# Reading a Charged and Greasy Helical Patch: An Antibody Against an Acyl Carrier Protein

The target is the acyl carrier protein from Streptomyces arenae, a small protein that ferries growing acyl chains between enzymes. The site poses a mixed chemical problem. Acidic residues D12, E39, E45, D47 and D49 lie close to nonpolar ones such as A5, I9, L42, I43, L48 and I50, with the basic K46 among them. A binder has to answer charge with charge and still cover the greasy surface.

Target sequence: MSLDALKTILVDSFQIPADQITAEAVPADIGLDSLAFVELSLILEKDLDIKISDDELTDAPTLRDIAALMNERSTMA

The binder is an antibody Fv, with heavy chain HC and light chain LC, each numbered sequentially from its first residue. Binder residues carry a chain label; target residues do not.

Starting design: VH: QVQLVQSGGEVKKPGASVKVSCKASGYNMLLYRMSWVRQAPGQGLEWMGWITAVMGIAKYAQKVQGRVSMTIDTHTSTANMELRSLRSDDTAVYYCAKEALEFAPLTPEERRQVWGQGTTVTVSS VL: DVVMTQSPLSLPVTLGQPASISCRSSQSLVDRRGDTDLSWFQQRPGQSPRRLIYKLSNRDSGVPDRFSGSGSGTDFTLKISRVEAEDVGVYYCMQDVQSPYTFGGGTKVEIK

At the start, HC R33 and HC K59 pair with D47 and D49, LC R32 with E45, and LC D37 with K46. HC F103 reaches T8, I9 and I43, while HC V54, M55 and I57 cover nonpolar surface nearby. All structures and outcomes here are computed: each result is a modelled shift in binding, and nothing was measured at the bench.

Each design below is compared with the parent sequence, meaning the best design so far.

## HC I51→L with HC F103→I

Q: HC I51, in CDR-H2, only grazes A77. HC F103, in CDR-H3, lies against T8, I9 and I43, and its backbone hydrogen-bonds to S13 and D47. What happens when both side chains are exchanged for other aliphatic ones?

A: The pair is predicted to diminish binding, so the parent sequence stays. L51 still just grazes A77. I103 keeps both backbone bonds, I9 and I43, but loses T8. The smaller, non-aromatic side chain at 103 may fill the site less well, though the mutations were not separated.

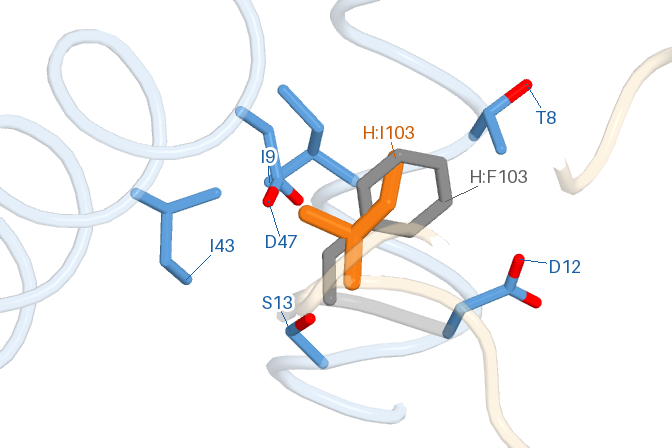
HC F103→I, with the old side chain gray, the new one orange and target residues including T8, I9 and I43 blue. These views use one predicted model apiece and draw its polar contacts as dashes; the text follows the consensus of the predictions, so the two can differ.

## HC L101→E

Q: HC L101, in CDR-H3, rests against D47. What would a glutamate do there?

A: Predicted affinity is far lower, and the parent sequence is kept. The model cannot place E101 reliably, so there are no contacts to interpret. A likely reason is charge: the mutation brings a negative side chain towards an aspartate.

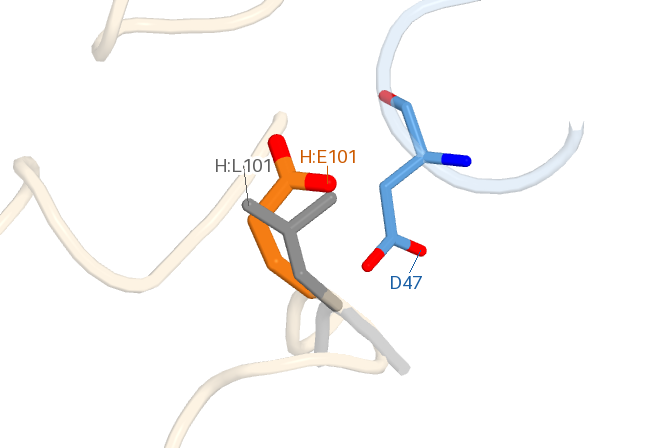
HC L101→E beside target residue D47.

## HC F103→Y with LC R32→L

Q: HC F103 touches T8, I9 and I43, with backbone bonds to S13 and D47. LC R32, in CDR-L1, lies over L42 and forms a salt bridge with E45. How does the design fare with tyrosine at the first position and leucine at the second?

A: Together they are predicted to weaken binding, and neither is carried forward. Y103 keeps its neighbours and adds D47, but its backbone bond to S13 is gone. L32 still covers L42 but, being uncharged, cannot pair with E45. That lost charge pair may contribute; the share of each mutation is unknown.

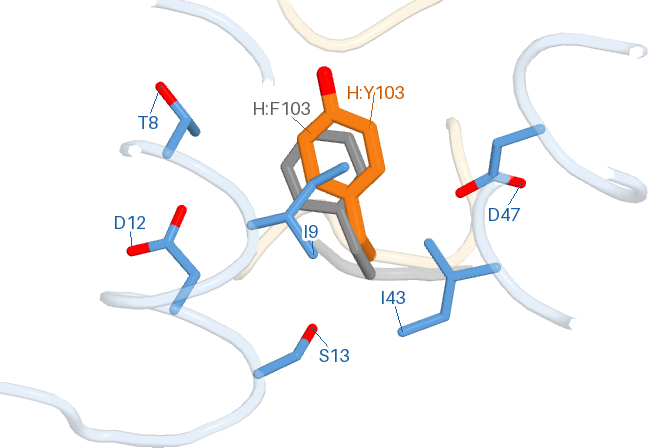
HC F103→Y near target residues T8, I9, I43 and D47.

## HC E102→W

Q: HC E102 sits in CDR-H3 against K46 and D47, and its backbone bonds to D47. Can a large aromatic side chain replace this charged one?

A: Yes, according to the model: predicted affinity is higher, and W102 enters the parent sequence. The backbone bond to D47 remains, while the side-chain contacts with K46 and D47 are no longer listed. Neighbouring HC F103 now also reaches D12. The contacts alone do not clearly explain the gain.

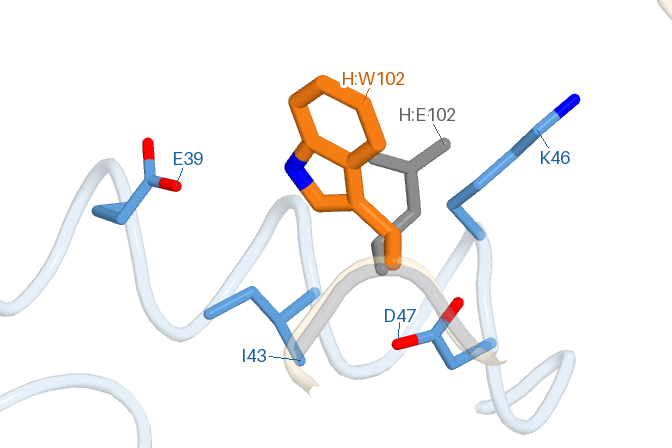
HC E102→W near target residues E39, I43, K46 and D47.

## HC L101→M with HC P105→N

Q: Two more CDR-H3 positions change at once. HC L101 touches D47, and HC P105 touches D12. What do methionine and asparagine offer instead?

A: This design is predicted to boost binding, and both mutations join the parent sequence. M101 still meets D47. N105 stays against D12 and adds a backbone hydrogen bond to it, while HC W102 now reaches L42. The new polar bond is a plausible source of the gain, but the pair was tested only as a pair.

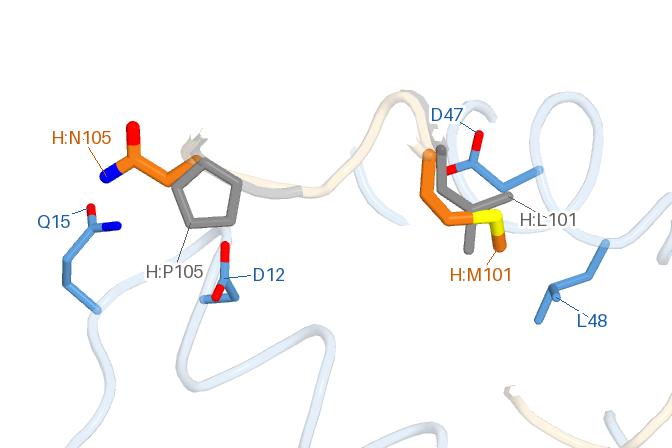
HC P105→N and HC L101→M near target residues D12, D47 and L48.

## HC I57→A with HC M101→L

Q: HC I57, in CDR-H2, covers L48 and I50, and HC M101 touches D47. What if the first is trimmed to alanine and the second returns to leucine?

A: Predicted affinity is essentially unchanged, so the parent sequence stands. A57 keeps L48 but loses I50, as expected of a smaller side chain; L101 still meets D47. The model shows no net cost, though opposing effects could be hidden in the pair.

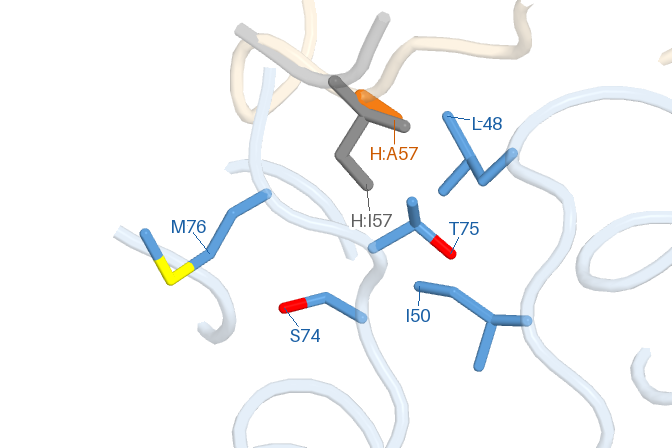
HC I57→A near target residues L48, I50, S74 and M76.

## HC G56→W with LC R32→Y

Q: HC G56, in CDR-H2, skims A77. LC R32 covers L42 and E45 and holds its salt bridge with E45. Do two aromatic side chains serve better?

A: The design is predicted to diminish binding, and the parent sequence remains. W56 gains a backbone-to-backbone bond with A77, and HC M55 reaches M70. But Y32 retains only L42, HC N105 no longer lies against D12, and LC D96 loses a salt bridge with K46. Losing charge pairs could outweigh the gains, though the mutations are not isolated.

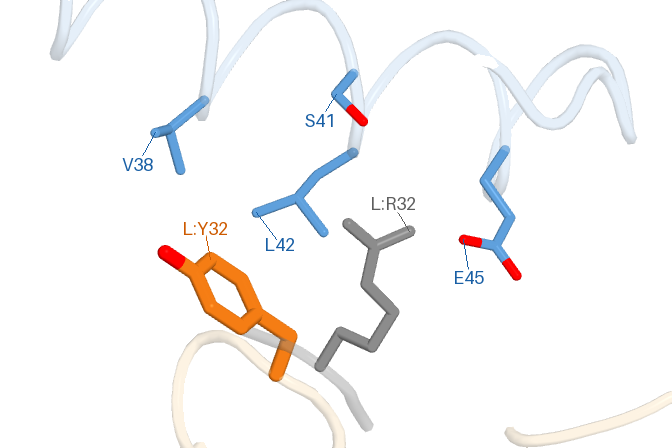
LC R32→Y near target residues L42 and E45.

## HC G56→A

Q: Now HC G56, still skimming A77, changes alone, and only to alanine. Does one small methyl group matter?

A: Hardly: predicted affinity stays level, and glycine is retained. A56 has no lasting contact with the target, and HC W102 loses its touch on L42. So small a change at the margin of the interface may simply have little to act on.

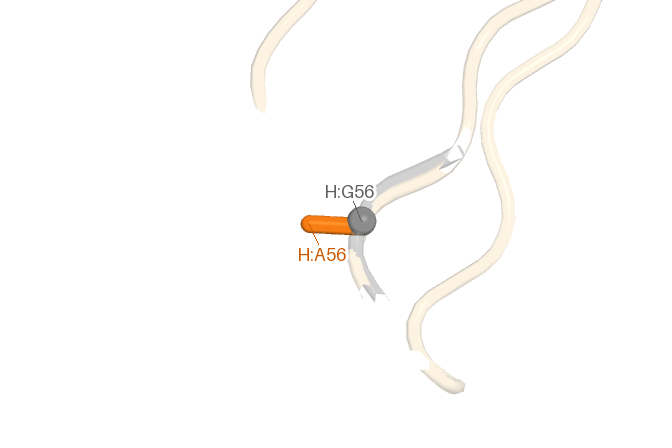
HC G56→A, with no target residue close enough to be drawn.

## HC W102→M with HC F103→V

Q: HC W102 covers L42, I43 and K46, with a backbone bond to D47. HC F103 touches T8, I9, D12 and I43 and also has a backbone bond to D47. Can two non-aromatic side chains stand in for them?

A: Not in this prediction: affinity is lower, and the parent sequence is kept. M102 preserves every listed contact of W102. V103 holds I9 and I43 and gains a backbone bond to S13, but loses T8 and D12. HC N105 also lets go of D12. Valine's smaller size may leave the site less well covered, but the pair cannot assign blame.

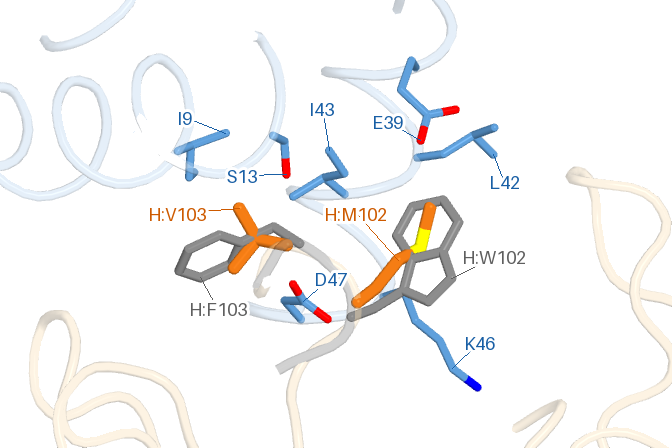
HC F103→V and HC W102→M near target residues I9, L42, I43, K46 and D47.

## HC I57→P

Q: HC I57 lies over L48 and I50. What does proline do in its place?

A: It makes no appreciable difference to predicted binding, and isoleucine stays. P57 touches S74 instead, HC V54 gains T8, and HC N105 loses its side-chain contact with D12. Gains and losses may offset one another, but the contacts do not settle it.

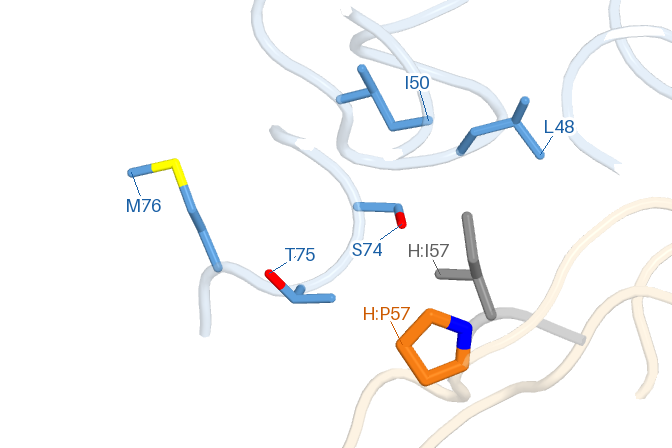
HC I57→P near target residues L48, I50, S74 and M76.

## HC M55→T

Q: HC M55, in CDR-H2, covers S2, A5 and I50. Would the shorter, more polar threonine do the same job?

A: The mutation is predicted to diminish binding, so methionine remains. T55 loses all three neighbours and meets L48 instead. HC V54 gains T8, but HC I57 loses L48 and HC N105 loses D12. The simplest inference is that threonine is too small and polar to cover this patch.

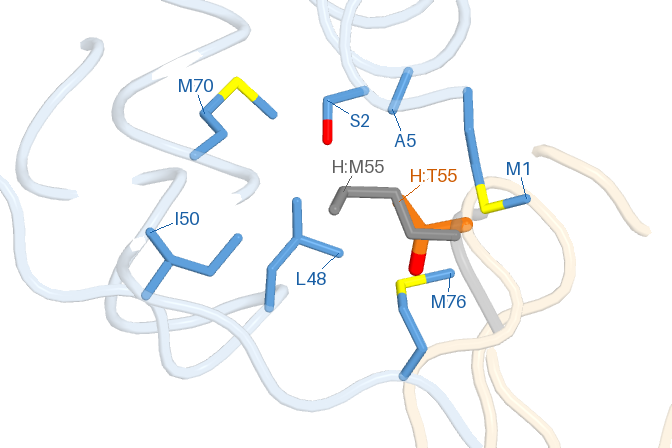
HC M55→T near target residues S2, A5, L48, I50 and M70.

## HC W102→E

Q: HC W102 covers L42, I43 and K46. Glutamate was here at the start; what happens if it returns, now beside M101 and N105?

A: Predicted affinity is about the same, and tryptophan is kept. E102 meets K46 and D47 and retains the backbone bond to D47. Its negative charge may suit K46, offsetting the lost nonpolar contact. Tryptophan's earlier advantage does not reappear in this background, so its value seems to depend on its neighbours.

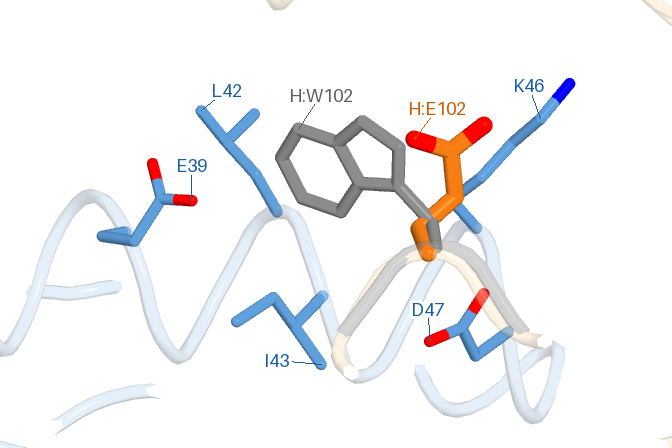
HC W102→E near target residues L42, I43, K46 and D47.

## HC L31→F with LC R33→Y

Q: HC L31, in CDR-H1, touches D12, and LC R33, in CDR-L1, touches L42. What do two aromatic replacements bring?

A: No real change in predicted binding, so neither is adopted. F31 still touches D12. Y33 covers L42 and K46, and its side chain hydrogen-bonds to the backbone of K46. Elsewhere, HC W102 loses L42, HC N105 loses D12, and LC D96 loses its salt bridge with K46. These losses may cancel the new contacts.

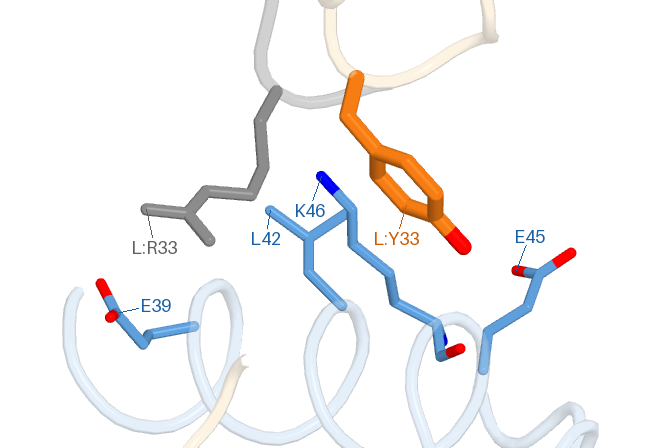
LC R33→Y near target residues E39, L42, E45 and K46.

## HC L31→K with HC V54→L

Q: HC L31 places a nonpolar side chain against the acidic D12, while HC V54 covers A5 and L48. How does the design respond to lysine at 31 and leucine at 54?

A: It is predicted to boost binding, and both mutations enter the parent sequence. K31 forms a salt bridge with D12; L54 keeps A5 and L48 and adds T8 and I9. Opposite charge at one position and a larger nonpolar side chain at the other both suit their surroundings, but their shares are not separated.

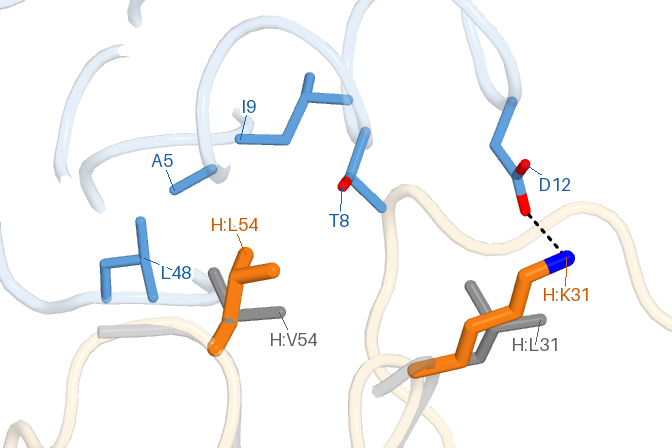
HC V54→L and HC L31→K near target residues A5, T8, I9, D12 and L48.

## HC T52→I

Q: HC T52, in CDR-H2, rests on L48. Does a fully nonpolar side chain improve the match?

A: Predicted affinity barely moves, and threonine stays. I52 still meets L48, but HC W50 and HC L54 both lose that residue, and L54 also loses I9. The better match in polarity may be offset by these losses.

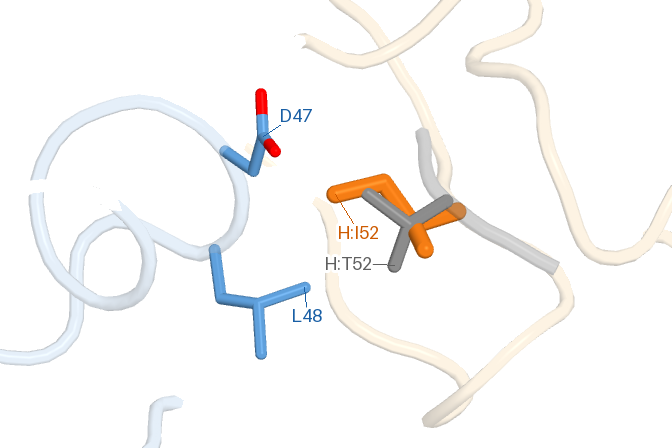
HC T52→I near target residues D47 and L48.

## HC L54→I

Q: HC L54 now covers A5, T8, I9 and L48. Does its isomer, isoleucine, do as well?

A: About as well: predicted binding is unchanged, and leucine is retained. I54 keeps A5 and T8 but drops I9 and L48. Similar size and polarity may explain the tolerance, even with fewer contacts.

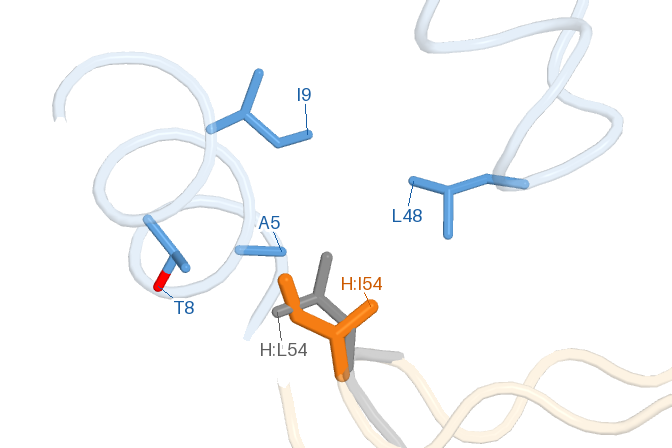
HC L54→I near target residues A5, T8, I9 and L48.

## The best design

The overall best carries HC L31→K, V54→L, L101→M, E102→W and P105→N. Its predicted affinity is far higher than that of the starting design, and its modelled interface is confident.

Final design: VH: QVQLVQSGGEVKKPGASVKVSCKASGYNMLKYRMSWVRQAPGQGLEWMGWITALMGIAKYAQKVQGRVSMTIDTHTSTANMELRSLRSDDTAVYYCAKEAMWFANLTPEERRQVWGQGTTVTVSS VL: DVVMTQSPLSLPVTLGQPASISCRSSQSLVDRRGDTDLSWFQQRPGQSPRRLIYKLSNRDSGVPDRFSGSGSGTDFTLKISRVEAEDVGVYYCMQDVQSPYTFGGGTKVEIK

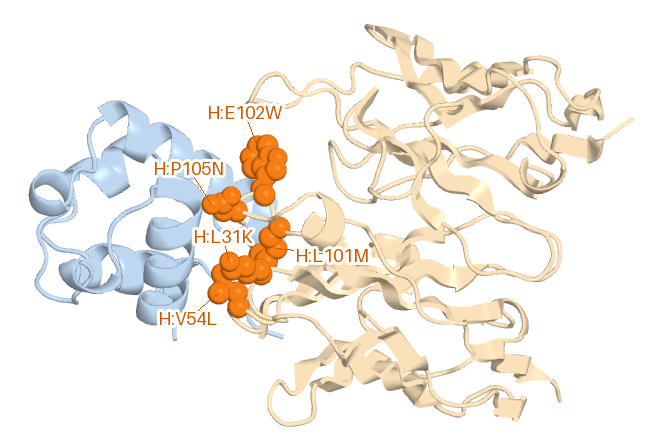
The whole final complex, with the target pale blue, the binder pale orange and the side chains that differ from the start shown as orange spheres.

## What this target wants from a binder

The predictions favor a heavy chain that carries most of the interface, with large nonpolar side chains over the greasy surface. HC M55 is the clearest case, since threonine alone weakens predicted binding. Phenylalanine looks best at HC 103: isoleucine, tyrosine and valine all accompany losses, though always alongside another mutation. At HC 54, leucine and isoleucine perform alike; leucine arrived in a gain shared with K31.

Charge should answer charge. Lysine at HC 31 can pair with D12, and LC R32 pairs with E45; both designs that remove that arginine do worse, again with a second mutation present. HC R33, HC K59 and LC D37 make similar polar or charged contacts, but none was varied, so their importance is only inferred.

At HC 101, a nonpolar side chain is favored and glutamate is the thing to avoid. That warning is local: HC 102, one residue along, accepts either tryptophan or glutamate in the later background. Asparagine at HC 105 adds a bond to D12, but its benefit was never separated from that of M101.

HC 52, 56 and 57 tolerate the small or moderate changes tried there, so they promise less. The broader lesson is to keep the nonpolar cover and the charge pairs together, and to count a new contact as useful only after checking what it displaces.